# Tuning a minibinder for a MerR family transcriptional regulator

The target was a MerR family transcriptional regulator.

Target sequence: MNMLPATLATLRRPRLLVRAARFGLADYRRDRDLVRLTQGHMPGNARTVLSWLIEQEERMEETRKSGDAGYSIARHVELLIALIAEARLICEIDSQRSAG

Starting binder sequence: SEEAKEDEKNYKEALKALKKSLNEPVSPQFLHFAAIIILLGAPDKEKAAEELAEVLKKMDPKIAKKIIKFLKKAAENSEEFKKLFEILEKKLN

The predicted pose of the binder on its target:
């Protein structure tokens, strides 16, 4: 049905991280932040980018739940911010193409 | 509550990481988010604002100003956060 889960409310993550990510959206810059997250290996289209972010965020969440020393709260919030921003962009594009 | 315990855990981790950043370069986005997590997650908002203000006073003033500017911008978009930011401002003065 929905190609893109658009809201962080459907993610089962600590509410504090979700709230912090929402505040970070105002400072999000795709050409700076996404390039850094992908280490310069940007996928070619928005849906591929979003799928990659979902996978990376899921891996970070698994690390958090397991208590692994590799967990980074900062990295997790950065991933959540990019995920929200890219999901909103995809939703906007899809709305324009669907014309209602 | 379980959510409050988790918030407090995350607040303490963010505060610890922010203090560590005084001696290590970190991404600017980390500093902004750590500050937000500290203010939102702490059970005692006055104490958290004091702790955050003390760390900000120890930082490079240029970096601290950027964090404060970010927090002020966030406060413009949320009445809840505006109240938290006002508490912080009192501790900075």

All structures and binding outcomes here were predicted by computation, and none was measured in an experiment.

## The hydrophobic center

The first trial paired I37V and L40D in the binder's second helix, and the two made for a worse predicted binder than the starting design. I37 had rested against the target's L16, A20 and I73, and L40 against its R19 and F23. The variant could not be placed reliably on the target. Valine shortens one oily side chain, while aspartate puts a charge where shedding water is probably costly, but this trial could not separate the effects. The starting design remained the incumbent, the best so far and the basis for the next trial.

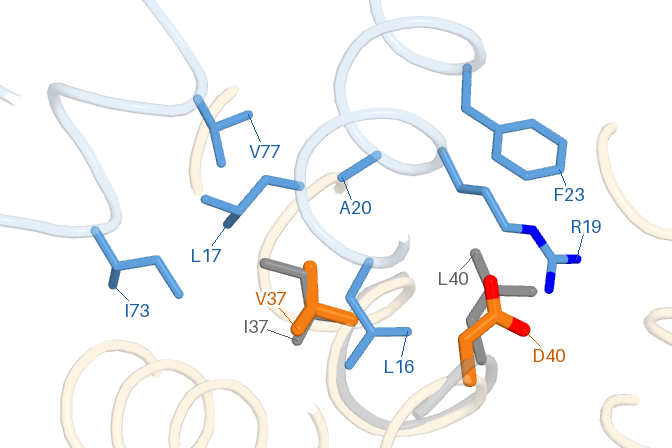
I37V and L40D near the target's L16, R19, A20, F23 and I73, with old side chains in gray, new ones in orange and target residues in blue. Only one of the repeated predictions is pictured each time, with dashes for its possible hydrogen bonds; the discussion ignores those that don't recur across predictions.

## The flanking salt bridges

With E80W in its fifth helix, the binder was predicted to underperform the incumbent. E80 had formed a salt bridge with the target's R19, and its replacement left no convincing bound arrangement. Tryptophan can stack against arginine but cannot supply an opposite charge, which may have been what mattered.

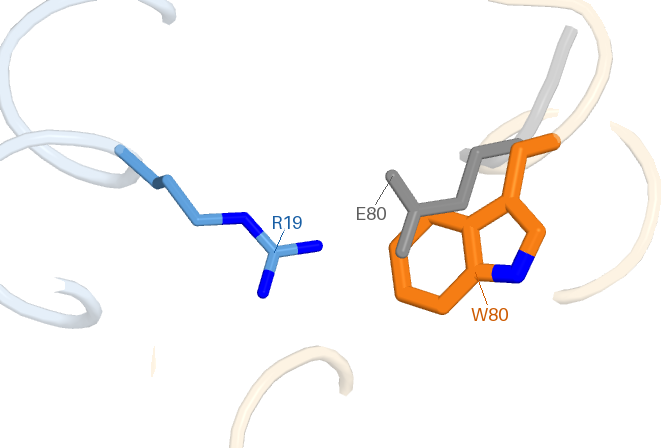
E80W beside the target's R19, with the variant laid onto the earlier design's pose.

The modelled grip loosened with E6L, in the binder's first helix. E6 had lain against the target's P14 and paired with its R64. Leucine cannot form that salt bridge, and the variant's placement was too uncertain to show whether it offered anything in return.

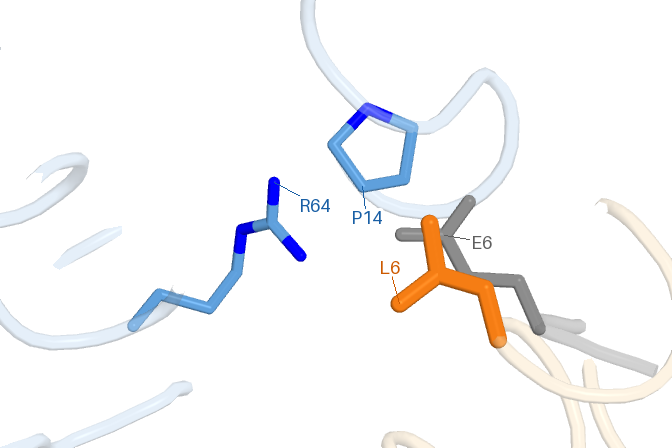
E6L beside the target's P14 and R64.

## Along the second helix

F33I, in the binder's second helix, made for a far better predicted binder. F33 had touched the target's G24, V77 and I81, whereas isoleucine kept V77 and I81 and let go of G24. A compact, branched side chain may have fitted between the target's helices more comfortably than a broad ring. This variant became the incumbent.

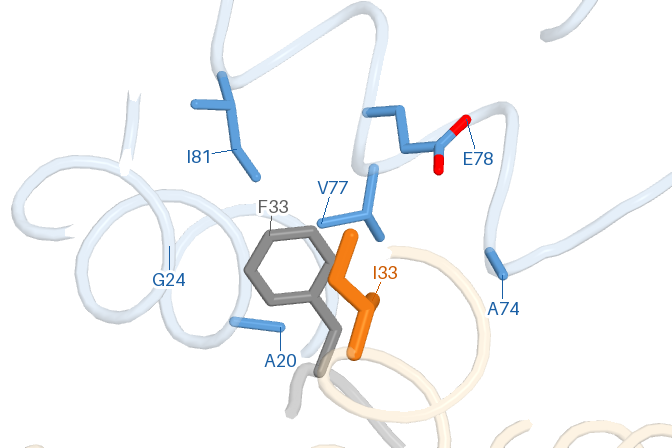
F33I among the target's G24, V77, I81 and their neighbors.

Carrying G41E at the end of that helix, the binder fell far below the incumbent in predicted binding. G41 had only grazed the target's L16, and the glutamate variant had no dependable docking position. Glycine takes up almost no room, so a long, charged replacement plausibly crowded this hydrophobic edge.

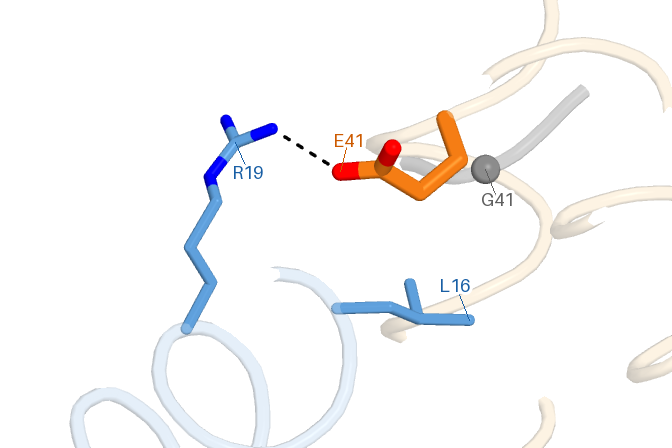
G41E near the target's L16 and R19.

The next trial combined F30L and I37Y in the same helix, and the predicted grip loosened sharply. F30 had covered the target's A74, while I37 had occupied the patch around its L16, A20 and I73. No trustworthy complex emerged. Leucine may have covered too little, or tyrosine may have been too bulky, but neither mutation was tried alone.

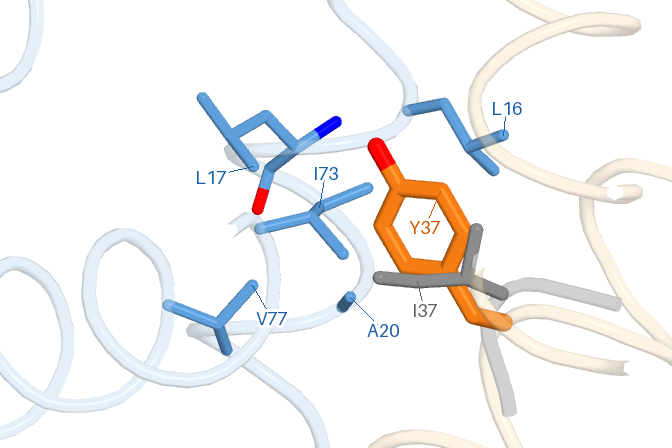
I37Y among the target's L16, L17, A20, I73 and V77.

## Around the target's Y71 to I81

E13Y, in the binder's first helix, weakened predicted binding. E13 had leaned on the target's I73, and tyrosine kept that contact while also reaching its Y71. The contacts did not explain the loss, a reminder that touching more of a target need not help.

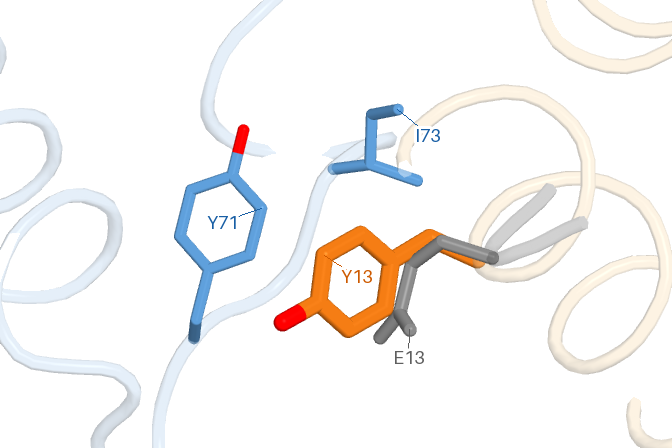
E13Y beside the target's Y71 and I73.

With I33K in its second helix, the binder trailed the incumbent in the predictions. Lysine retained the contacts with the target's V77 and I81 and added its E78, though without a salt bridge. Elsewhere, the binder's S27 and Q29 lost hydrogen bonds to the target's E78 and R36, respectively, and its I37 parted from the target's A20. A charge in this hydrophobic spot probably unsettled the surrounding fit, and I33 stayed.

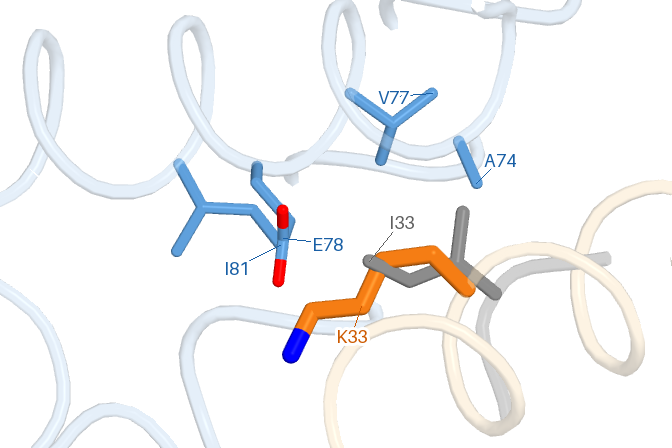
I33K among the target's A74, V77, E78 and I81.

## The face of the first helix

The computed grip of the E6Y variant neither tightened nor loosened appreciably. Tyrosine gave up the salt bridge to the target's R64, kept its P14 and reached its L16. Other contacts shuffled: the binder's N10, for instance, gained the target's L16 as D7 and I37 of the binder lost it. New packing may have offset the missing charge pair, but the mutation was not carried forward.

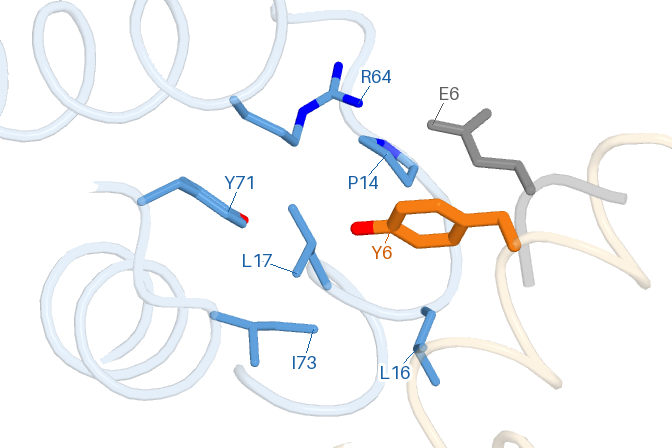
E6Y with the target's P14, L16, R64 and nearby residues.

One helical turn along, N10D made for an essentially unchanged binder in the predictions. N10 had touched the target's I73, and the similarly sized aspartate touched both its I73 and L16. The binder's I33 also picked up the target's A74. Position 10 seemed to tolerate a charge without profiting from it, and the incumbent kept asparagine.

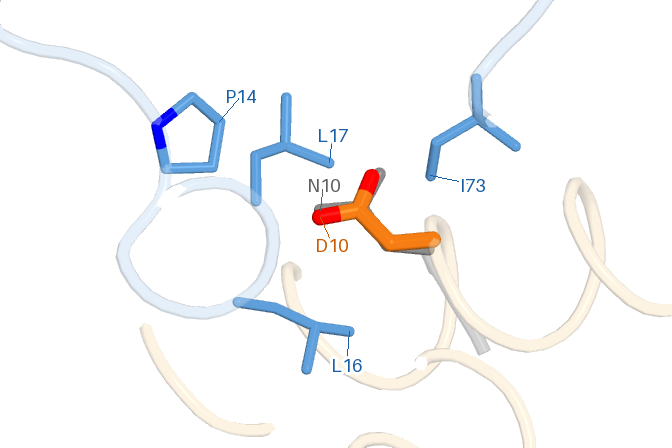
N10D near the target's P14, L16, L17 and I73.

With E6V in place, the binder was expected to underperform the incumbent. Valine still met the target's P14, but the bridge to its R64 was gone. Taken with E6L and E6Y, this suggested that losing the charge pair carried a cost that tyrosine's larger ring could repay and the aliphatic side chains could not.

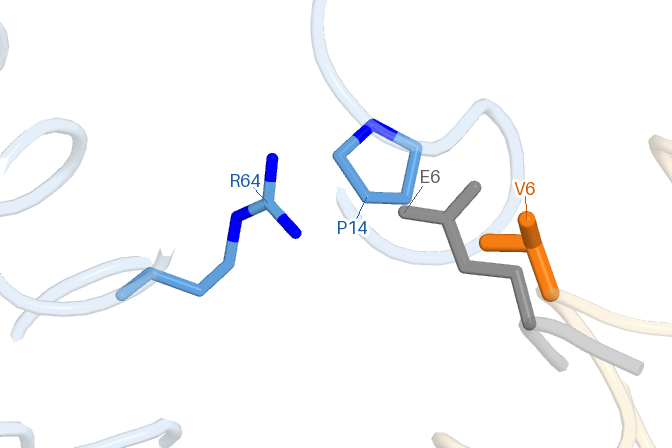
E6V beside the target's P14 and R64.

Next door, D7I loosened the modelled grip. In the incumbent, D7 lay against the target's L16, which isoleucine scarcely brushed despite being more hydrophobic. The binder's E3 and I37 lost packing against the target's R15 and L16, respectively, and its S27 lost a hydrogen bond to the target's E78. Gains elsewhere, including the binder's L40 against the target's A20, apparently did not compensate.

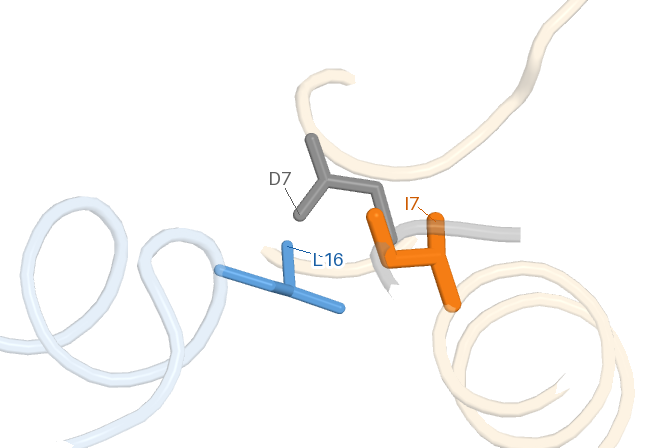
D7I beside the target's L16.

D7Q, a polar mutation at the same position, also gave a worse predicted binder. Glutamine preserved the contact with the target's L16, so packing offered no explanation. Both replacements did remove a negative charge, and D7 had paired with the target's R15 in the starting design. That attraction may have mattered, although the incumbent's model did not show the bridge.

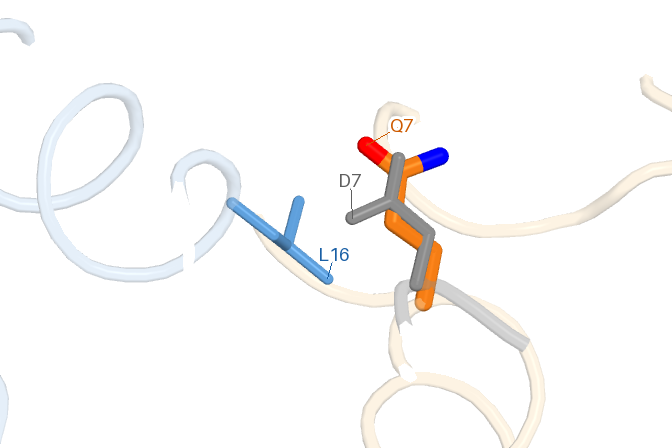
D7Q beside the target's L16.

## The second and fourth helices

With F70A in its fourth helix, the binder outperformed the incumbent in predicted binding. Both phenylalanine and alanine touched the target's D27, so the differences lay nearby. The binder's H32, I33 and I37 gained contacts with the target's D27, A74 and V77, respectively, while its S27 lost the hydrogen bond to the target's E78 and its I37 left the target's A20. Removing the ring may have let the second helix settle more favorably. F70A joined F33I in the new incumbent.

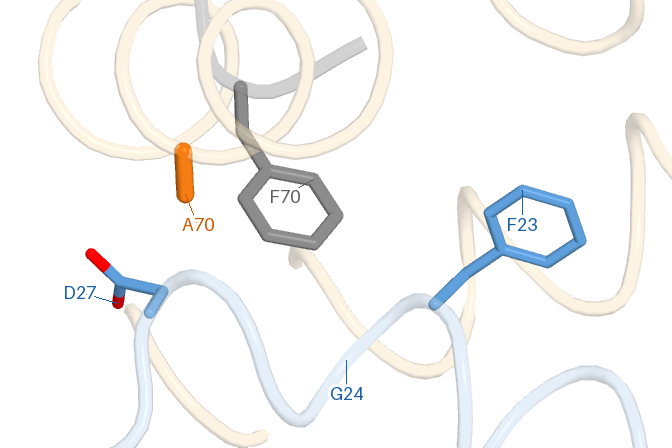
F70A near the target's F23, G24 and D27.

I37V, this time alone, left the predicted grip about the same. I37 had been touching the target's L16, I73 and V77, of which valine reached only I73. The first helix also lost some packing, but the binder's S27 gained a hydrogen bond to the target's R36, and its F30 spread onto the target's R75 and E78. These shifts may have balanced out, and I37 was retained. The result pointed to L40D as the likelier culprit in the first trial, though the surrounding design had since changed.

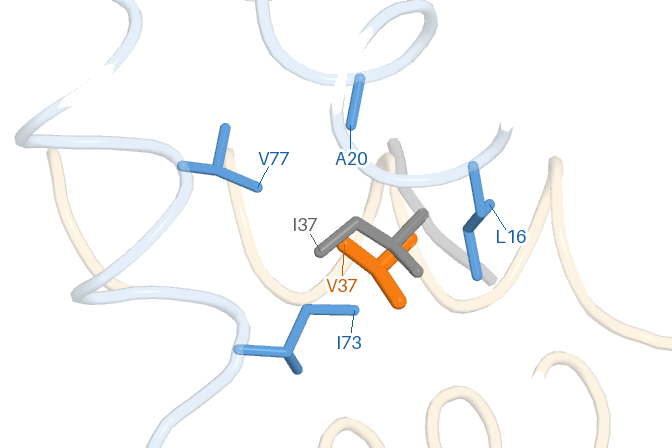
I37V among the target's L16, A20, I73 and V77.

Together, A34L in the second helix and N77K in the fourth made for a better predicted binder. The binder's A34 had hardly reached the target's A74, and its N77 had only skimmed the target's A26. Leucine and lysine turned these into full contacts, although the binder's S27 lost its packing against the target's R36. Longer side chains plausibly filled the space above the target's small alanines. Neither mutation could be credited separately, and both were kept.

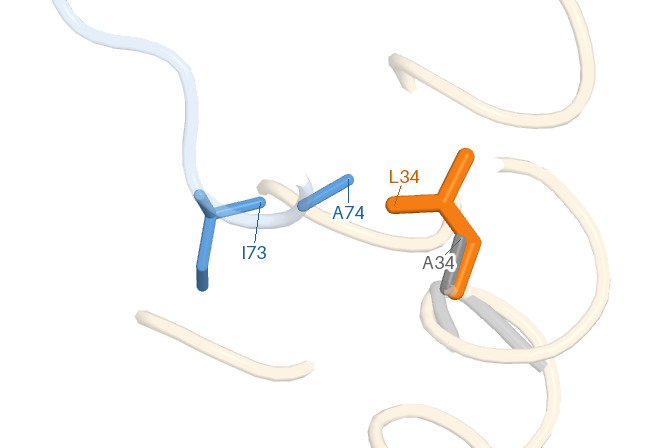
A34L beside the target's I73 and A74.

## The whole interface

The best design overall carried F33I, A34L, F70A and N77K. It was predicted to bind far better than the starting design, and its interface was modelled with confidence.

Final binder sequence: SEEAKEDEKNYKEALKALKKSLNEPVSPQFLHILAIIILLGAPDKEKAAEELAEVLKKMDPKIAKKIIKALKKAAEKSEEFKKLFEILEKKLN

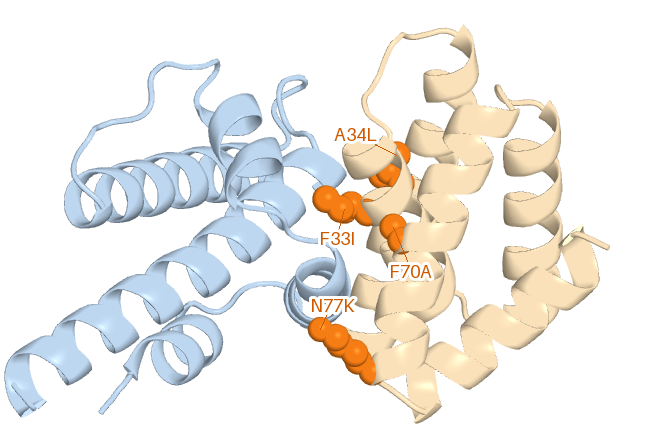
The final complex, with the target in pale blue, the binder in pale orange and the side chains that differ from the start as orange spheres.

The predictions favored a hydrophobic center on the binder's second helix, where F30, I33, L34, I36, I37 and L40 covered the target's L16, A20, F23, I73, A74, V77 and I81. Binder position 33 did best with compact, branched isoleucine, and position 37 accepted isoleucine or valine. On the fourth helix, they favored a small residue at 70, and a long lysine at 77 when paired with leucine at 34.

Around that center, the final model matched opposite charges. The binder's E3 and D7 paired with the target's R15, its E6 with the target's R64, its E80 with the target's R19, and its K73 with the target's D27. The predictions favored keeping acids at binder positions 6, 7 and 80, with tyrosine an even trade at 6. They argued against phenylalanine or lysine at 33, glutamate at 41, tyrosine at 13, the F30L and I37Y pairing, and probably aspartate at 40. Overall, they favored snugly sized hydrophobic side chains in the middle and complementary charges at the rim.